Reading an antibody interface one change at a time

The target is a DUF2732 domain-containing protein from Enterobacterales.

Target sequence: MLNKFTKSSQPASYIELDMMLNDTRREERRGRTDLMVSRLNILASKIRRDELTHVDAAELLYQEAEKLQAQIEEAH

Starting antibody Fv, with heavy (HC) and light (LC) chains each numbered sequentially: VH: QVQLVQSGAEVKKPGASVKVSCKAFGYTSKLYFIHWVRQAPGQGLEWVGWIRISNGKTRYAQKFQGRVTMTRDTSISTAYMELSRLRSDDTAVYYCARTELLNPEKYFEYWGQGTMVTVSS VL: DIQMTQSPSSVSASVGDRVTIACQASQSIYDALNWYQQRPGKAPQLLIYKASTLASGVPSRFSGSGSGTDFTLTINSLQPEDFATYYCQQSFGDPFTFGGGTKLEIK

In silico complex, binder last:
């Protein structure tokens, strides 16, 4: 008979800690998604309200993508 | 450094028109908008409209549609706002302010000094 | 039109005080909220844009917070030069509308 405690030999406090870490990760992903929703709405509003041409809109989007890439590169 | 300098104060009678100028200094690109914002004495700020300098396209707040005309002369880096059929409640300080075409954030960092327009009989 | 409701309309405070000014939009404007300071006889000056980003040269005693419909400007340790009128402004939709202003007066 294989002992299942090898897979579940972790103390209950370790399992609770793992659940807390996963809850934190979900909260962080939700926050990043909300921020991206905000950014996309602001960009769409600017393109529409400032009546940007498709060329101007493409350039605006390219510049925003470059800013995001730079933020990734600052990660340590 | 960017600077916006406006024309001097105006006194007008009801029914007349006024044309205010806004000259831009220290900027080498046409990739910006000039907005006009007014402030009646003791009152808050009210957006009038914008002009895109590169192509002359305009947008006006509905309240001013049909009475305001915004133009520009790129050879002298100057924007104009003309308001017609003046009424006493058009008495205000008129400010110009700038936003950048390729900045997703729309905030007024640079303001002219303001032009007082007084409409009285 | 997006209505901007600013409160209080005036506040009396002393140098060194902490002051909080509220601004509410009639619909979500995400983070498209700017704050301006206006001294008597002068043009408005940008303090904060994108709800919480300090403009260049603005002292760190100024801060902004909020998103969606509810926004706050906070001035920590009020200085004599901070006695002015403050305006919020939404930049999400046309017409760009301003709050009614908050006059900050010396007590």
């Amino acid at each position: 008979m294989l002992n299942k405690f090898t897979k579940s030999s972790q103390p209950a406090s370790y399992i609770e800690l793992d659940m807390m870490l996963n809850d934190t990760r979900r909260e962080e992903r939700r926050g990043r998604t909300d921020l991206m929703v905000s950014r996309l709405n602001i960009l769409a509003s600017k393109i529409r309200r400032d009546e940007l041409t498709h060329v101007d809109a493409a350039e605006l989007l390219y510049q925003e993508a470059e800013k995001l890439q730079a933020q990734i590169e600052e990660a340590h | 450094q960017v600077q916006l300098v406006q024309s001097g104060a105006e006194v007008k009678k009801p029914g007349a028109s006024v044309k205010v100028s806004c000259k831009a200094f220290g900027y080498t690109s046409k990739l910006y908008f000039i907005h006009w914002v007014r402030q009646a004495p003791g009152q808050g700020l009210e957006w009038v409209g914008w002009i895109r300098i590169s192509n002359g396209k305009t947008r006006y707040a509905q309240k001013f549609q049909g009475r305001v005309t915004m133009t520009r002369d790129t050879s002298i880096s100057t924007a104009y706002m003309e308001l017609s059929r003046l009424r006493s409640d058009d008495t205000a300080v008129y400010y110009c302010a700038r936003t950048e075409l390729l900045n997703p954030e729309k905030y007024f960092e640079y303001w002219g000094q303001g032009t007082m327009v007084t409409v009285s009989s | 039109d997006i209505q901007m409701t600013q409160s209080p309309s005036s506040v009396s405070a002393s140098v060194g005080d902490r002051v909080t000014i509220a601004c509410q939009a009639s619909q979500s404007i995400y983070d498209a909220l700017n704050w301006y300071q206006q001294r008597p006889g002068k043009a408005p000056q940008l303090l904060i844009y994108k709800a919480s980003t300090l403009a260049s040269g603005v002292p760190s005693r100024f801060s902004g917070s909020g998103s969606g419909t509810d926004f706050t400007l906070t001035i920590n340790s009020l200085q004599p030069e901070d006695f002015a009128t403050y305006y919020c402004q939404q930049s999400f939709g046309d017409p760009f509308t301003f709050g009614g202003g908050t006059k900050l007066e010396i007590k």

All structures and binding outcomes here are computed predictions, and none has been measured.

Problem: What does HC p.Arg52Gln / LC p.Asp31Tyr do to the starting design, our first baseline?

Solution: Predicted affinity falls sharply. In the baseline, HC Arg52 forms a salt bridge with target Asp56, and LC Asp31 forms one with target Arg39. With both binder charges removed, no reliable binding pose emerges, and this step cannot apportion the blame.

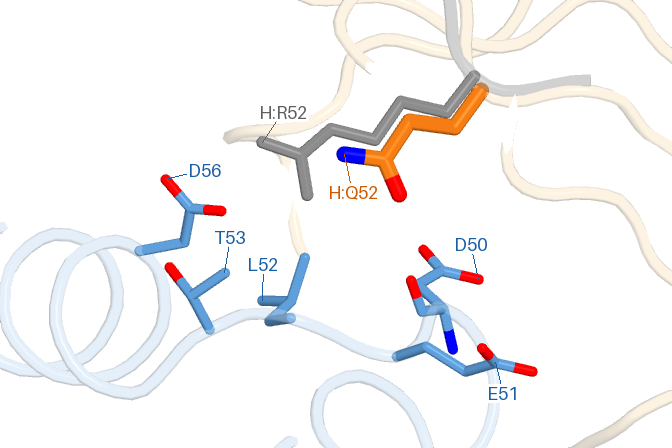
HC p.Arg52Gln is overlaid on the baseline pose, with the old side chain gray, the new one orange, and target Asp50, Glu51, Leu52 and Asp56 blue. In every panel, a dashed line is a polar contact in that particular model; the description keeps to bonds found in a majority of the models.

Problem: How does HC p.Leu102Val, in the CDR-H3 loop, fare?

Solution: It badly underperforms in silico. The leucine rests against target Glu59, Leu60 and Gln63, whereas the variant cannot be placed with confidence. Valine is also hydrophobic, but is probably too short to reach this helical surface.

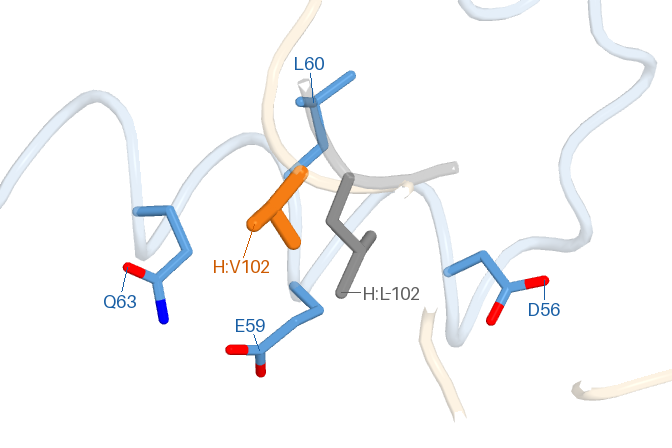
HC p.Leu102Val is shown with target Asp56, Glu59, Leu60 and Gln63.

Problem: What follows from LC p.Phe92Val, in CDR-L3?

Solution: The variant is expected to be a weaker binder. The phenylalanine covers target Asn41, Ile42 and Ser45, and its backbone hydrogen-bonds to that serine. The variant's pose is uncertain, but valine plausibly covers less of the patch than a broad ring does.

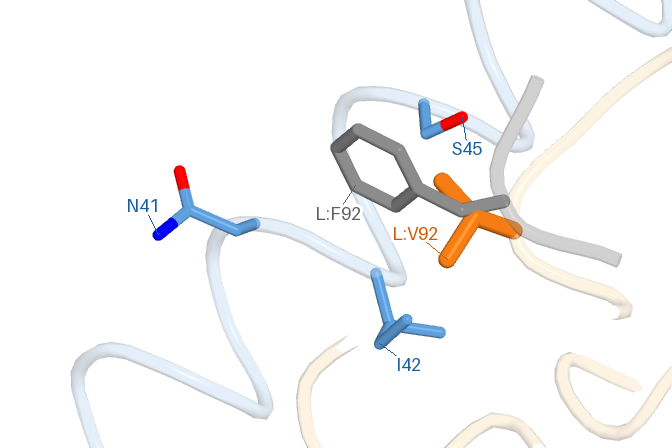
LC p.Phe92Val is shown with target Asn41, Ile42 and Ser45.

Problem: What happens with HC p.Pro104Val / p.Glu105Asp, at neighbouring CDR-H3 positions?

Solution: The modelled interface improves, and this pair joins the baseline. HC Val104 keeps the proline's contacts with target Leu43, Leu60 and Glu64 and adds Ile42, while HC Asp105 preserves the salt bridge to target Arg39. LC Tyr30 also gains target Ile42, though HC Leu102 loses target Leu60. Fuller hydrophobic packing may help, but neither change is tested alone.

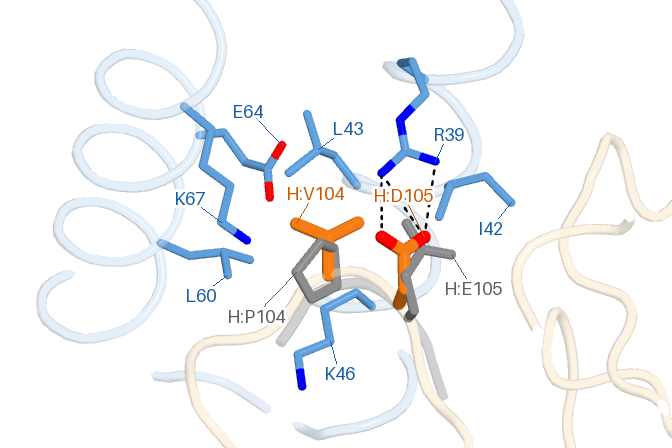
HC p.Pro104Val / p.Glu105Asp is shown with target Arg39, Ile42, Leu43, Leu60 and Glu64.

Problem: How does this baseline respond to LC p.Asp31Thr, in CDR-L1?

Solution: Predicted affinity falls. The salt bridge to target Arg39 gives way to a glancing contact with target Ile42. Other contacts shift too: HC Asp105 gains a salt bridge to target Lys67, while HC Glu100 and Leu101 lose backbone hydrogen bonds to target Lys46. The losses apparently outweigh the gains.

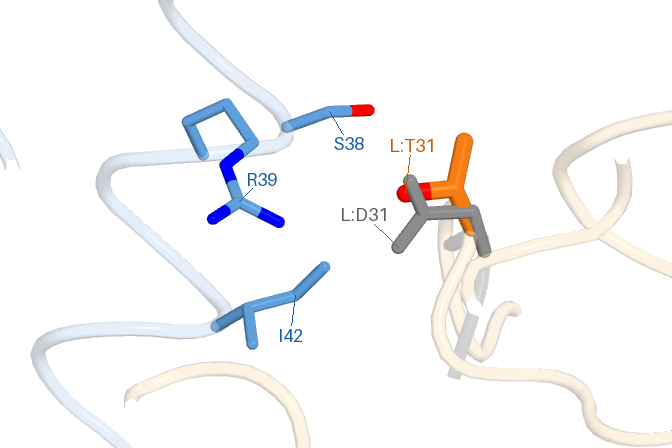
LC p.Asp31Thr is shown with target Ser38, Arg39 and Ile42.

Problem: What is the effect of HC p.Asp105Gln?

Solution: The modelled interface deteriorates greatly. Aspartate pairs with target Arg39, whereas neutral glutamine only grazes target Ile42. The similarly sized glutamate makes that bridge in the starting design, so the missing charge is the likely cause.

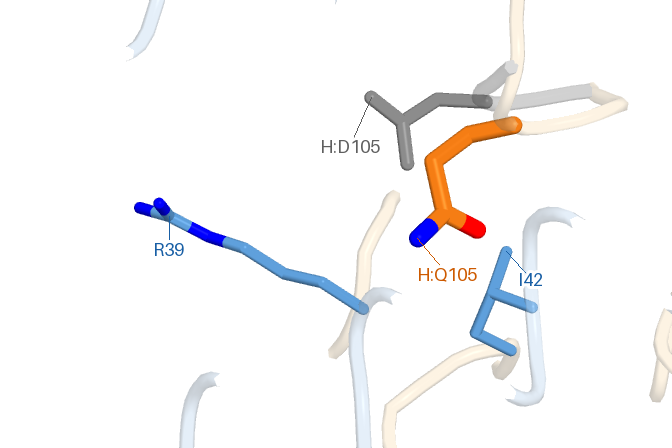
HC p.Asp105Gln is shown with target Arg39 and Ile42.

Problem: Where does HC p.Glu100Ser / LC p.Asp31Asn stand against the baseline?

Solution: It underperforms in silico. In CDR-H3, HC Ser100 retains the backbone hydrogen bond to target Lys46. LC Asn31, however, merely brushes target Arg39 and Ile42, without the salt bridge. That echoes the threonine result, although this step does not separate its two changes.

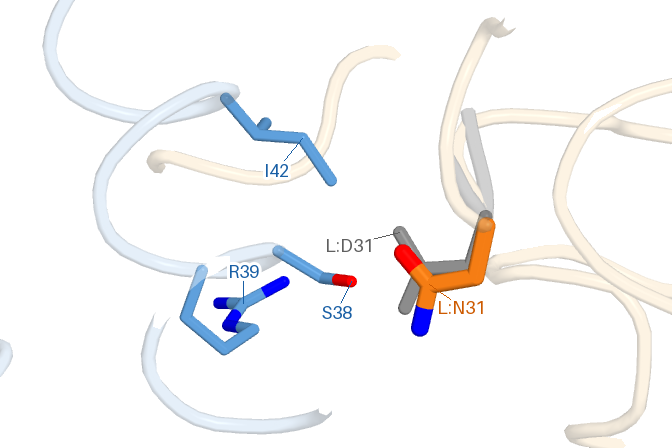
LC p.Asp31Asn is shown with target Ser38, Arg39 and Ile42.

Problem: What does HC p.Asp105Leu do?

Solution: Predicted affinity drops steeply. Leucine cannot replace the aspartate's salt bridge to target Arg39, and the complex has no dependable pose. With polar and hydrophobic neutral residues both faring poorly, this position appears to need an acid.

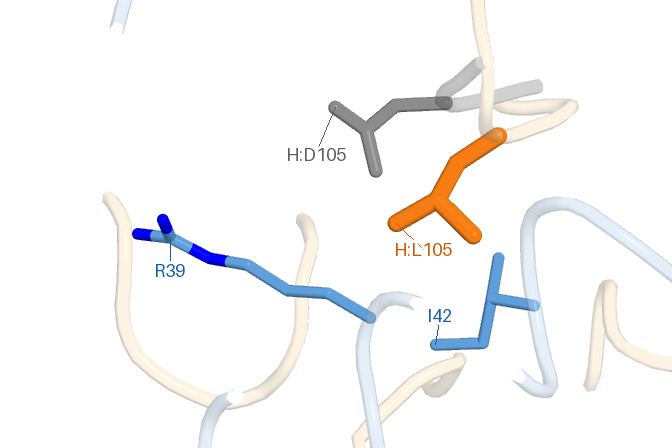
HC p.Asp105Leu is shown with target Arg39 and Ile42.

Problem: How does LC p.Asp94Ile, in CDR-L3, compare?

Solution: It is expected to be a much weaker binder. Both side chains lie against target Arg49, so the contacts do not explain the result. Lost attraction between the acid and that arginine is one possibility.

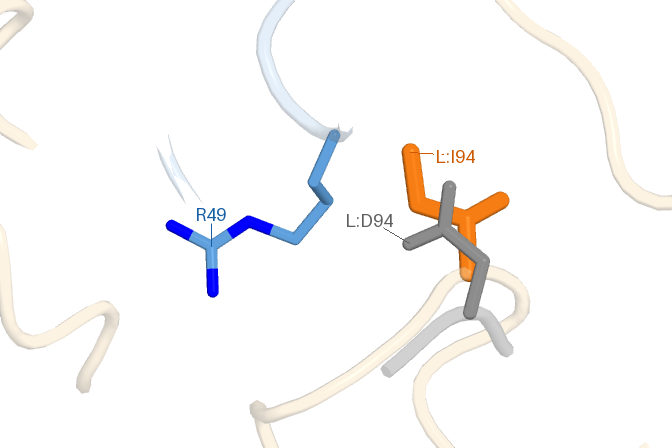
LC p.Asp94Ile is shown with target Arg49.

Problem: What comes of HC p.Glu100Asp / LC p.Tyr30Phe?

Solution: Predicted affinity is essentially unchanged, and the baseline stays. HC Asp100 keeps the backbone hydrogen bond to target Lys46. In CDR-L1, LC Phe30 still covers target Ser38, Asn41 and Ile42 but lacks tyrosine's hydrogen bond to Asn41, suggesting that the ring matters more than its hydroxyl.

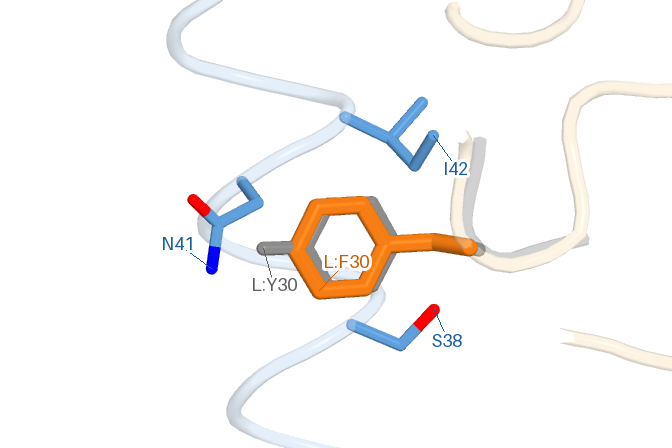
LC p.Tyr30Phe is shown with target Ser38, Asn41 and Ile42.

Problem: How does the design fare with HC p.Arg52Gly / LC p.Asp31Gly?

Solution: It underperforms in silico by a wide margin. Glycines cannot supply the salt bridges to target Asp56 and Arg39, and may also loosen the loops. No convincing pose is found, and either change could be responsible.

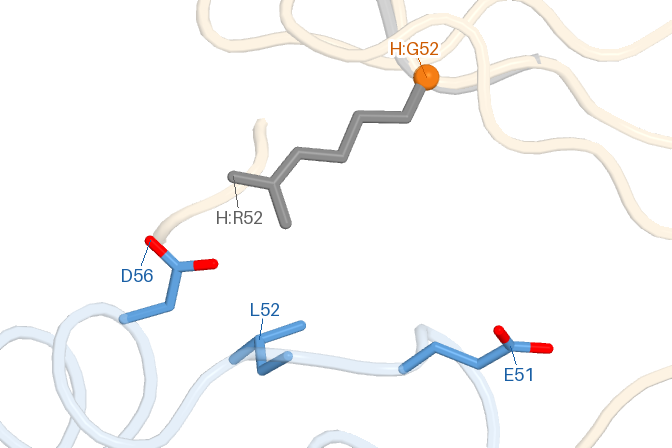
HC p.Arg52Gly is overlaid on the baseline pose with target Glu51, Leu52 and Asp56.

Problem: What about HC p.Arg52His, in CDR-H2?

Solution: The modelled interface deteriorates severely, leaving the binding mode unresolved. Histidine is shorter than arginine and mostly neutral, so it probably cannot sustain the salt bridge to target Asp56. This step shows that a change here alone can be costly.

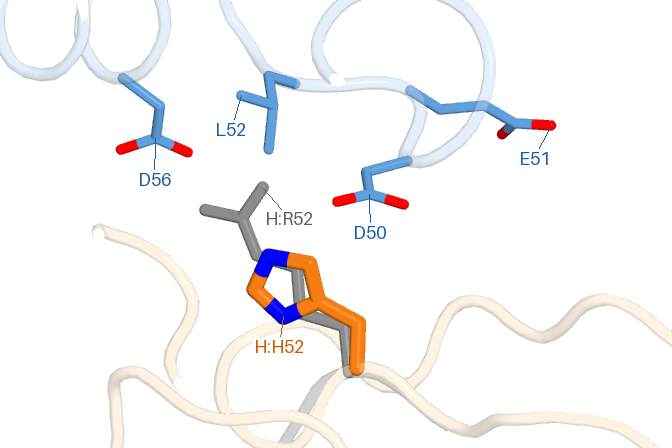
HC p.Arg52His is shown with target Asp50, Glu51, Leu52 and Asp56.

Problem: What results from HC p.Arg52Ala?

Solution: A far weaker binder is expected, again without a trustworthy pose. Alanine has neither the charge nor the reach to pair with target Asp56, which supports the same inference about arginine.

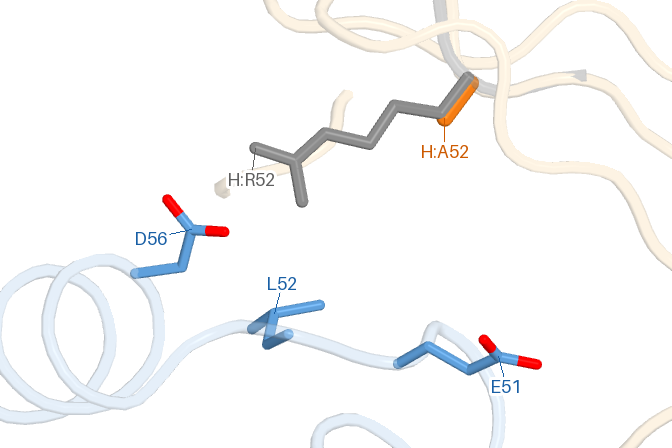
HC p.Arg52Ala is overlaid on the baseline pose with target Glu51, Leu52 and Asp56.

Problem: How does HC p.Val104Arg / LC p.Phe92Thr perform?

Solution: Predicted affinity falls heavily, and the new contacts cannot be read reliably. Arginine brings bulk and charge to where valine meets target Ile42, Leu43 and Leu60, while threonine removes the ring over target Asn41, Ile42 and Ser45. Either could disrupt packing, and their shares are unknown.

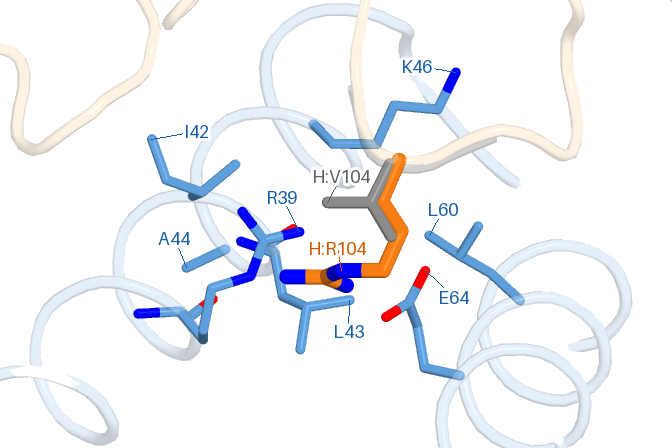
HC p.Val104Arg is overlaid on the baseline pose with target Ile42, Leu43, Leu60 and Glu64.

Problem: What happens with HC p.Lys106Asp, in CDR-H3?

Solution: It outperforms the baseline in silico and is kept. The lysine bridges to target Asp50 but lies against the positive target Lys46. Aspartate instead forms salt bridges with target Lys46 and Arg49, apparently outweighing its closeness to negative Asp50. The backbones of LC Ser91 and Phe92 gain hydrogen bonds to target Arg49, which no longer sits close to HC Arg59, though HC Leu101 loses its backbone bond to target Lys46.

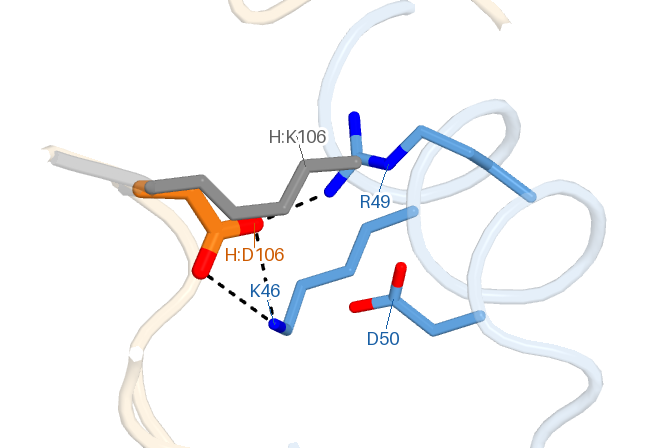
HC p.Lys106Asp is shown with target Lys46, Arg49 and Asp50.

The best design of the series carries HC p.Pro104Val / p.Glu105Asp / p.Lys106Asp. It is expected to be a much stronger binder than the start, and its interface is predicted with moderate confidence.

Final sequence: VH: QVQLVQSGAEVKKPGASVKVSCKAFGYTSKLYFIHWVRQAPGQGLEWVGWIRISNGKTRYAQKFQGRVTMTRDTSISTAYMELSRLRSDDTAVYYCARTELLNVDDYFEYWGQGTMVTVSS VL: DIQMTQSPSSVSASVGDRVTIACQASQSIYDALNWYQQRPGKAPQLLIYKASTLASGVPSRFSGSGSGTDFTLTINSLQPEDFATYYCQQSFGDPFTFGGGTKLEIK

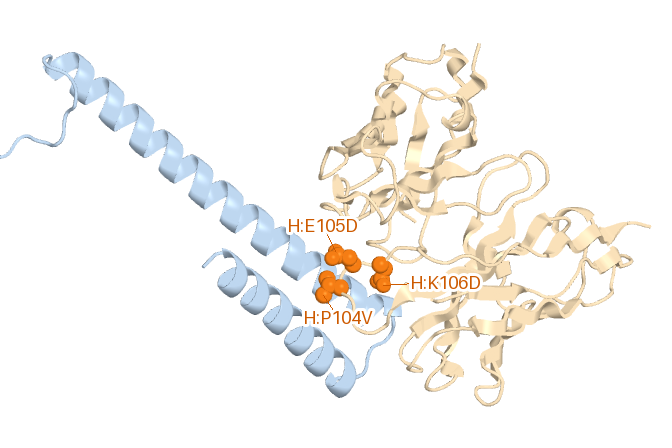
The final complex shows the target in pale blue, the binder in pale orange, and side chains differing from the start as orange spheres.

Against this target, the predictions favor charges matched to their local partners: an acid at HC 105 for target Arg39, aspartate at HC 106 for target Lys46 and Arg49, and arginine at HC 52 for target Asp56. They also favor aspartate at LC 31 and LC 94, although neither forms a salt bridge in the final model.

For packing, they favor leucine at HC 102, valine at HC 104 (tested alongside HC Asp105) against target Leu43 and Leu60, and aromatic rings at LC 30 and LC 92 over target Asn41 and Ile42. HC 100 makes contact through its backbone and appears more forgiving. The changes to avoid, by these predictions, are those that neutralize the favored charges or shrink HC Leu102 or LC Phe92.